# Designing a minibinder against a Strongylidae SMP-30-like protein

The target was an SMP-30/Gluconolactonase/LRE-like region domain-containing protein from Strongylidae, possibly a single domain of it.

Target sequence: MHSQHTLALLHVVDVPLWTAADNFYVDPDGVLWTAAHPVIKKAFEHFGNCDDLSIHSPSQVLRIKFSDDFKTWEITEPFADDGRFISASSIAVPFKNQLLIGSVCRELVHCDIRSDTI

Starting minibinder, 84 residues: QLISEYDPKNNILNIYDIDENGNVDFYQVYFDDDDDDDDIRRISVAPIKSKGIYIFAYIRYNDDDDDDDDDDDYEYYIKAYRAQ

Backbone model:
Amino acid sequence: MHSQHTLALLHVVDVPLWTAADNFYVDPDGVLWTAAHPVIKKAFEHFGNCDDLSIHSPSQVLRIKFSDDFKTWEITEPFADDGRFISASSIAVPFKNQLLIGSVCRELVHCDIRSDTI
Amino acid sequence: QLISEYDPKNNILNIYDIDENGNVDFYQVYFDDDDDDDDIRRISVAPIKSKGIYIFAYIRYNDDDDDDDDDDDYEYYIKAYRAQ
């Protein structure tokens, strides 16, 4: 007995960004969090040279809250770094008042979430 | 568990939403922008299951033969879709 079936998806909205979103996290309130690469060419160079600590890539975290009908959205930027604190952020998860940020080539870091960005 | 795969030959995103019993909801998203050699490099997918919503992010590289703006050839989007 097969339990696979094909279903339809209906397009709702496009959210244009200025930055390359990587992994997502959806918090319990349905708010979308993403680590992003604002300078994608530097991210590609960084990933190709993971062991070279002198090759940085800027890191960014976006918080995106949709309206109930998903037709409008608000974007804030709880974290941004030129790559010196963490390079090429790939995942970001809020926990309590902190933001946990991970990357492919670097260690996990954390920071406090400022109330004016949420 | 959500698994996605992008088929660049047909420009289709396949989505497998697998429940704890192994049942699979299968979806396809067709990217209907047939206007040249564009290359989708990265797709991230997240469900907002309580709303019946799937969120995608992708990077599109626009390889325009005119080459009038090579330094800024990437486009970035989040797309939201509702399950039927």

The site centred on the target's N-terminal stretch, from S3 to L17, which paired backbone to backbone with binder strands 3 and 7. Beside it lay a largely hydrophobic surface including target F24, V26, F66 and F70, and a helix bearing I40, K41 and F44.

All structures and binding outcomes here were computed, not measured. Each variant was compared with the parent, the best design up to that point.

## 1. Y27→R + Y77→W + I78→F

Binder Y27 lay against target L7 and L9, Y77 against P16, and I78 against V15, L17 and F24. The combination was predicted to be neutral. R27 kept both leucine contacts, while W77 only grazed target D14. F78 reached further, to target L32, I64 and F66, but binder Y76 lost its backbone bond to L17, so gains and losses may have cancelled.

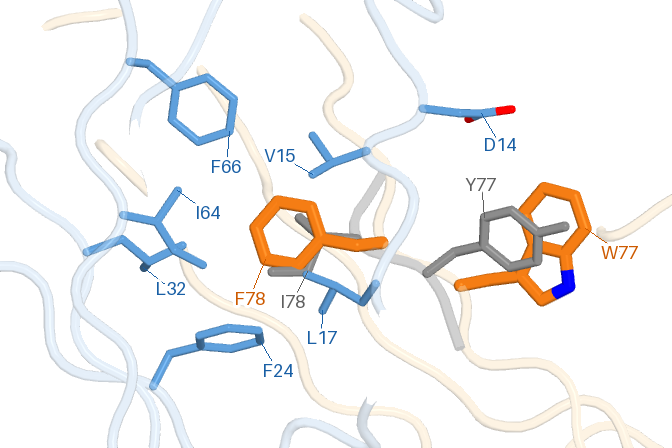
I78→F and Y77→W near target V15, L17, F24 and F66, with old side chains gray, new ones orange and target residues blue. The close-ups each come from a single predicted structure, whose polar contacts are dashed; the text follows the consensus of the predictions, so the two can differ.

## 2. A46→I + F56→R + Y77→V

Binder A46 rested on target F24, F56 skimmed the same ring, and Y77 met P16. The variant ranked level with the parent. I46 stayed on F24, R56 found no stable partner, and V77 brushed target V15. Strand 3 slid along the target, apparently trading old contacts for equivalent ones.

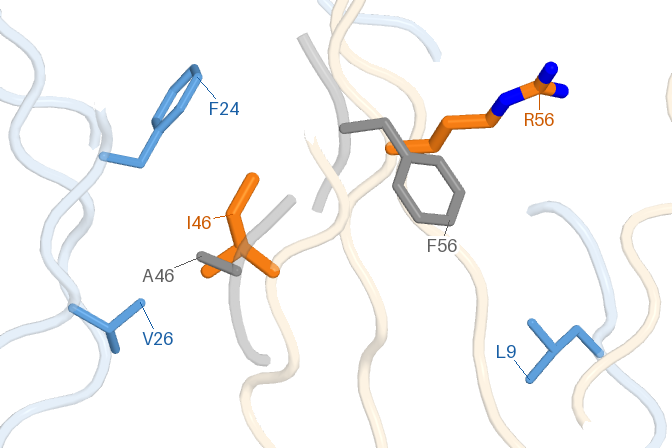
A46→I and F56→R with target L9, F24 and V26.

## 3. F26→Y

Binder F26 made backbone hydrogen bonds to target H5 and L7 and leaned on T6. The mutation had no appreciable predicted effect. Tyrosine preserved these interactions and also touched target Q4, a small addition that seemed to count for little.

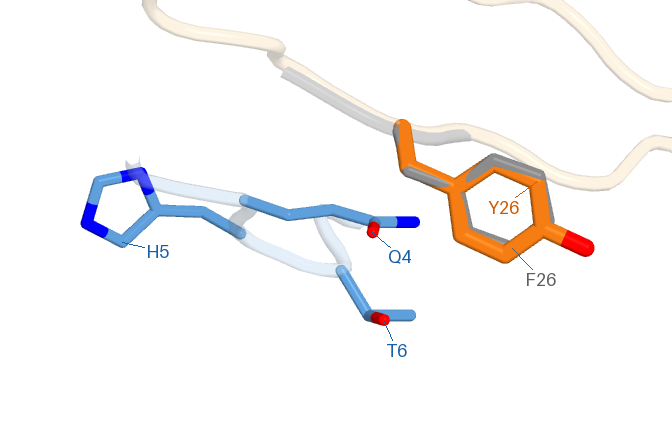
F26→Y beside target Q4, H5 and T6.

## 4. F26→Q

A polar amide replaced the binder ring that lay on target T6. By the score, this variant was equivalent to the parent. Q26 hydrogen-bonded to target Q4 and T6 and retained the backbone pairing, suggesting that these polar neighbours suited an amide as well as a ring.

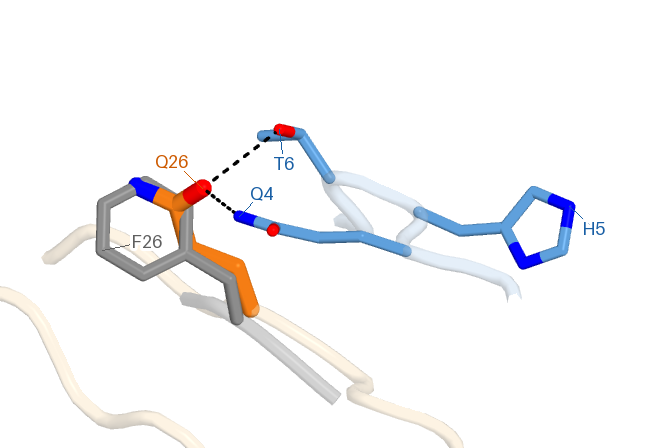
F26→Q alongside target Q4, H5 and T6.

## 5. D70→Y

Binder D70, in an acidic loop, hydrogen-bonded through its backbone to target K41. The substitution was predicted to be neutral. Y70 made no lasting contact, so the original bond probably mattered little. Strand 3 also lost backbone bonds to target S3 and H5 without an evident penalty.

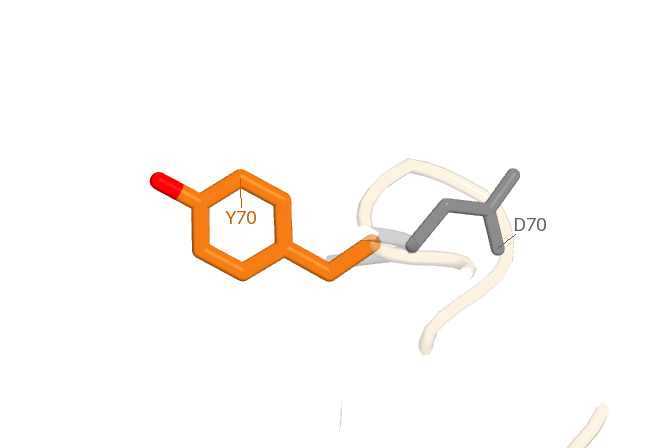
D70→Y, with no target residue near enough to be drawn.

## 6. I55→V + Y76→F + R82→Y

Binder I55 touched target F24 and F66, Y76 covered L17 through A20, and R82 paired with the backbone of L10. The ranking stayed about where it was. V55 exchanged F66 for L32, F76 added target I40, and Y82 added V12. Both mutated positions in strand 7 kept their backbone bonds, which may explain the tolerance.

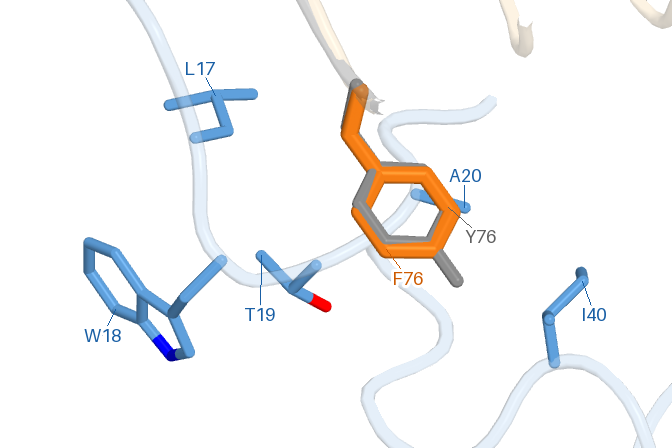
Y76→F among target L17, W18, T19, A20 and I40.

## 7. Q28→K + A57→R + I78→E

Binder Q28 lightly touched target L7, A57 sat on F24, and I78 contacted V15, L17 and F24. The predicted effect was strongly negative.

K28 had no stable contact. R57 formed a salt bridge with target D22, while binder R42 and S44 lost their bonds to that residue. E78 kept its backbone pairing but placed a carboxylate against target L17 and F24. Stripping water from a charge in such greasy surroundings is costly and was a plausible cause, although no mutation was tested alone.

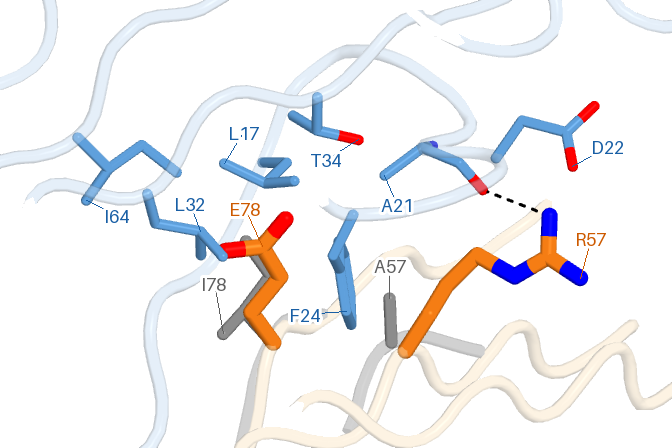
I78→E and A57→R near target L17, A21, D22 and F24.

## 8. F26→M

A flexible side chain replaced binder F26, which had rested on target T6. The variant ranked neither better nor worse. M26 lost that packing but still paired with target H5 and L7. With tyrosine, glutamine and methionine all tolerated, this position appeared to contribute mainly its backbone.

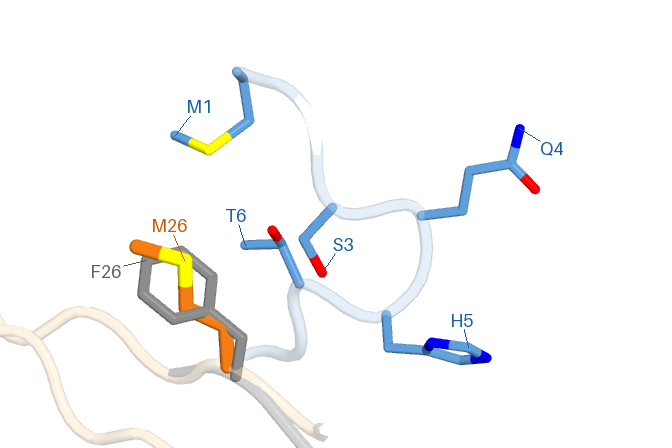
F26→M with target M1 and S3 through T6.

## 9. Y77→F

This mutation removed the hydroxyl from binder Y77, whose side chain met target P16. The predicted effect was negligible. F77 only skimmed target V15 and P16. Like the earlier variants carrying tryptophan or valine here, it suggested a peripheral side chain.

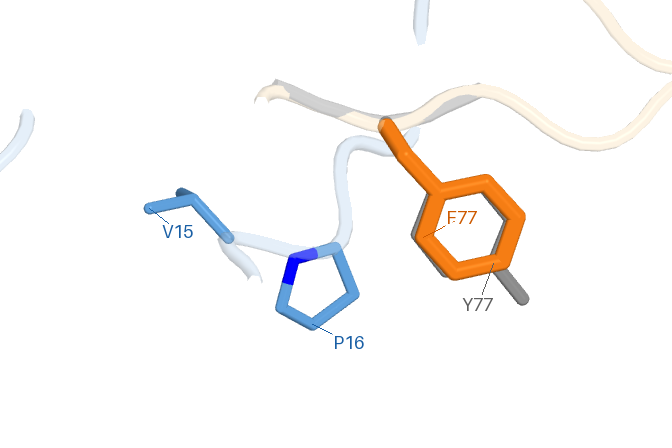
Y77→F next to target V15 and P16.

## 10. Q28→A + I59→V + D71→P

Binder Q28 grazed target L7, I59 touched A20, and D71 had no regular partner. Together the mutations were predicted to be neutral. V59 still reached A20, while A28 and P71 stayed clear of the target, so presumably little of value had been removed.

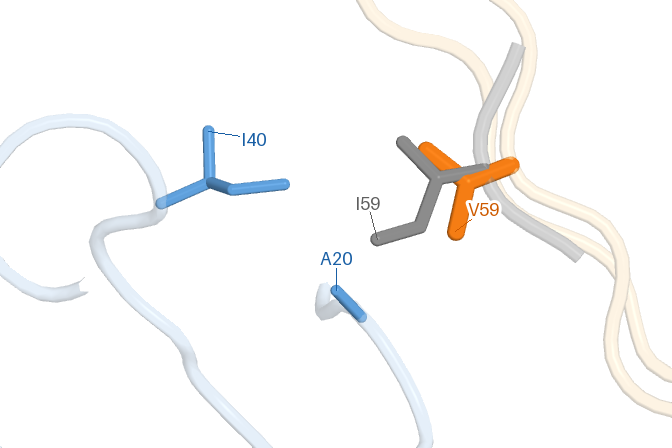
I59→V with target A20 and I40.

## 11. A57→L + Y77→F + Y81→F

Binder A57 contacted target F24, Y77 met P16, and Y81 lay across L9, L10 and H11. This variant was on a par with the parent by the score. Both phenylalanines kept the tyrosines' contacts, suggesting that the hydroxyls were dispensable. L57, despite its size, made only glancing contact with F24.

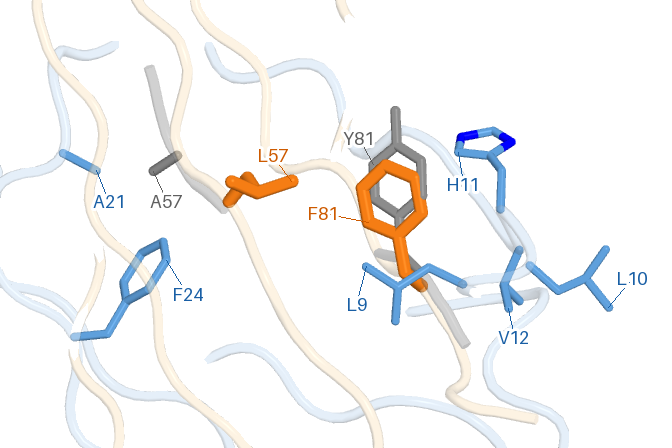
Y81→F and A57→L with target L9 through V12, A21 and F24.

## 12. A83→I

Binder A83, near the end of strand 7, scarcely reached target A8 and L9. The variant ranked better and became the parent.

I83 packed against target L7, and the pose shifted. Binder F26 now paired with target S3 and gave up L7, while Q28 paired with H5. Isoleucine favours strands and offers a leucine more nonpolar surface than alanine does, which probably helped. Strand 3 had slid similarly in variant 2 without benefit, so that movement alone seemed an insufficient explanation.

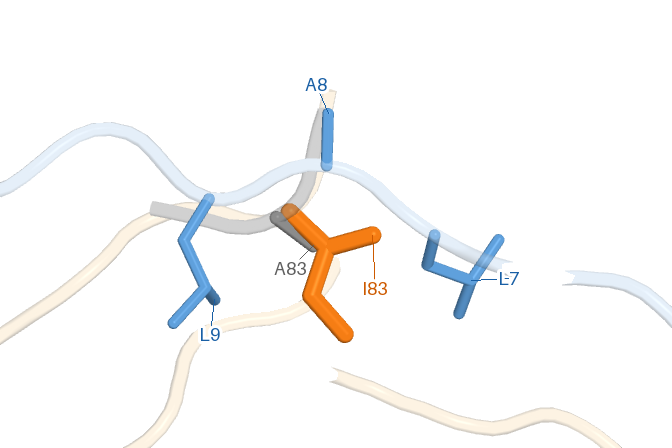
A83→I beside target L7, A8 and L9.

## 13. Y30→I + K79→R + A80→V

In the new parent, binder Y30 touched target T6, K79 formed a salt bridge with D14, and A80 paired with the backbone of V12 and V13. The predicted effect was positive, and all three mutations were carried forward.

I30 stayed on T6. R79 kept the salt bridge and packed against target H11 and D14. V80 added side-chain contact with target V12, V13 and F66, plausibly filling space that alanine had left empty. Binder I55 also gained target L9, and F56 gained F70. The benefit could not be assigned to any one mutation.

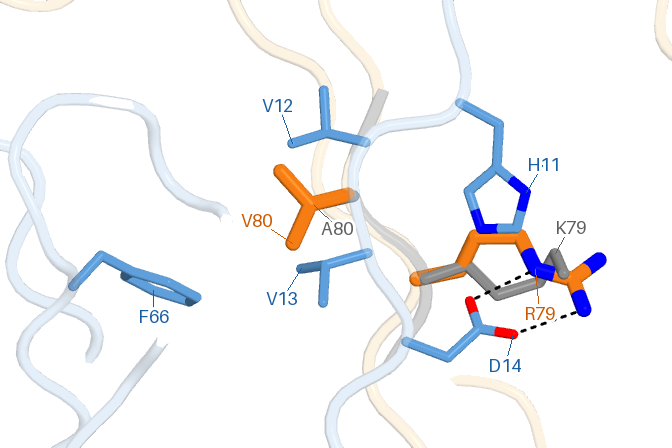
A80→V and K79→R with target H11 through D14 and F66.

## 14. V80→I

Binder V80 nestled against target V12, V13 and F66. Enlarging it was predicted to be neutral. I80 had the same partners, while binder F56 lost target F70. The pocket apparently accepted either branched residue, with nothing gained from the extra carbon.

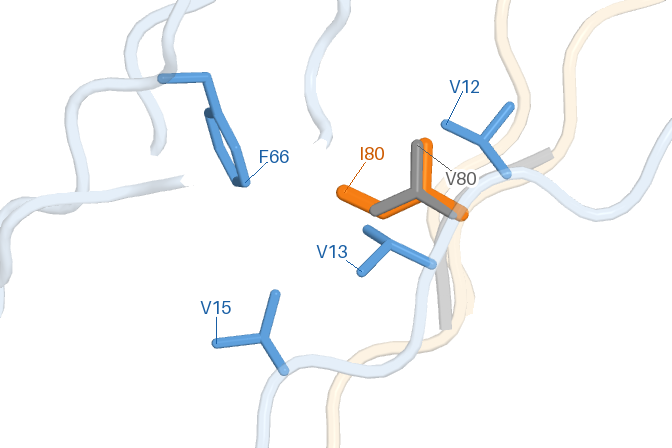
V80→I among target V12, V13, V15 and F66.

## 15. S44→V

Binder S44 lay against target F24. The variant ranked about the same as the parent. V44 extended the contact to target V26, while binder D25 lost its hydrogen bond to S3. The extra nonpolar contact was perhaps too small to register.

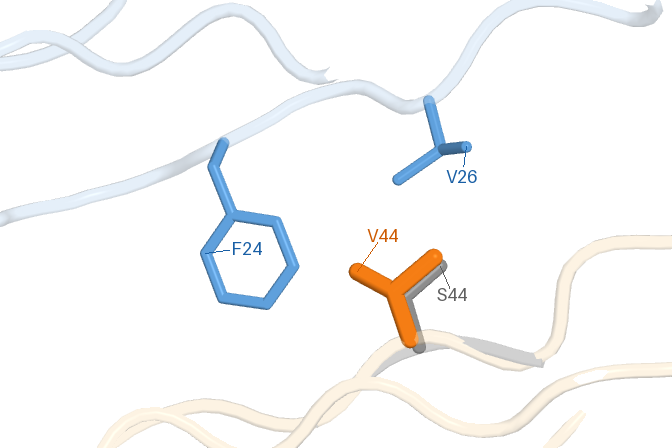
S44→V facing target F24 and V26.

## 16. R82→Y

Binder R82 engaged target L10 through its backbone. The predicted effect was essentially nil. Y82 preserved that pairing without the V12 contact seen in variant 6. Both results suggested that the main chain did the work here.

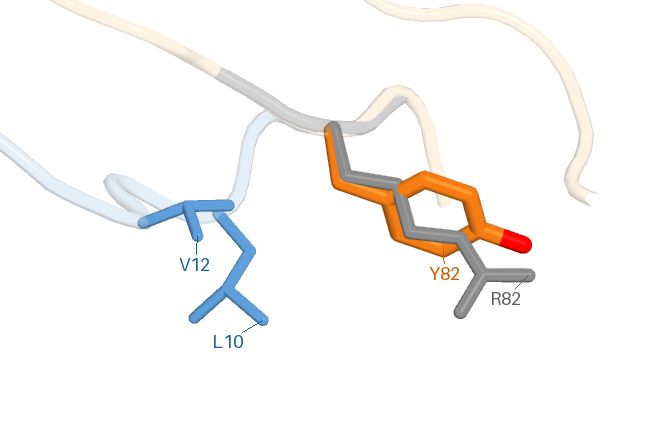
R82→Y near target L10 and V12.

## 17. I30→V + Y81→L + Q84→E

Binder I30 contacted target T6, Y81 spanned L9 to H11, and Q84 paired with A8 while touching A8 through L10. The variant was markedly inferior by the score.

V30 lost T6, L81 lost L10, and E84 lost L9. Binder Q28 also lost its backbone bonds to target H5 and L7, and V29 left L7. Trimming side chains on both flanks of the target strand may have loosened the pairing, though the individual contributions remained unresolved.

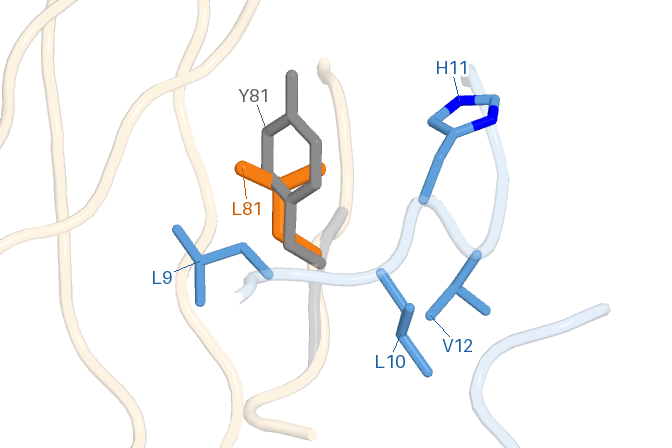
Y81→L against target L9 through V12.

## 18. Y16→W + D64→G + D71→Y

Binder Y16 and D64 had no consistent target contact, and D71 just reached target K41. The set was predicted to be neutral. W16 and G64 remained off the interface. Y71 settled on target I40, K41 and F44 as binder D72 lost K41, suggesting little net return from this peripheral helix.

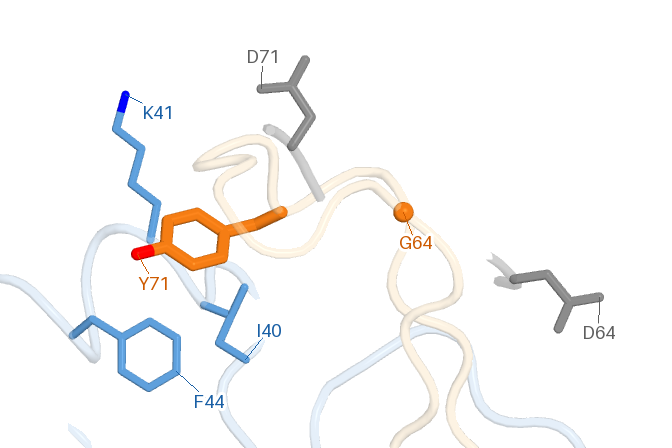
D71→Y and D64→G with target I40, K41 and F44.

## The resulting design

The best design was variant 13, carrying Y30→I + K79→R + A80→V + A83→I. It ranked far better than the start, and its interface was predicted with confidence.

Final sequence: QLISEYDPKNNILNIYDIDENGNVDFYQVIFDDDDDDDDIRRISVAPIKSKGIYIFAYIRYNDDDDDDDDDDDYEYYIRVYRIQ

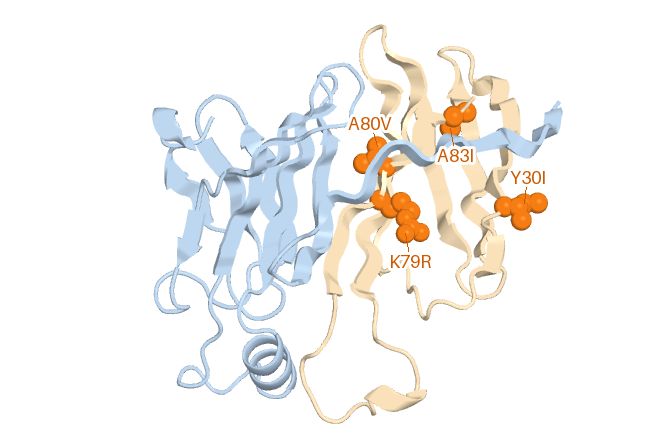
The whole final complex, with the target pale blue, the binder pale orange and side chains differing from the start as orange spheres.

## What the predictions favoured

The modelled interface rested on strand pairing. Binder positions 26 and 28 held the target from S3 to L7, and the even positions from 76 to 84 held it from L17 back to A8. Side chains at binder 26, 77 and 82 could vary widely.

The predictions favoured branched hydrophobic residues where the binder had had small ones. The clearest case was isoleucine at 83, against target L7. Valine or isoleucine at 80 suited target V12, V13 and F66, although valine arrived together with I30 and R79. The best design also had a hydrophobic residue at 78 against target L17, an aromatic at 81 over L9 to H11, and basic residues at 42 and 79 opposite target D22 and D14.

Two combinations were predicted to be strongly deleterious and best avoided: introducing charges at binder 28, 57 and 78, the latter two beside target F24, and shrinking 30 and 81 while making 84 acidic. Added contacts with the target's helix brought no predicted gain.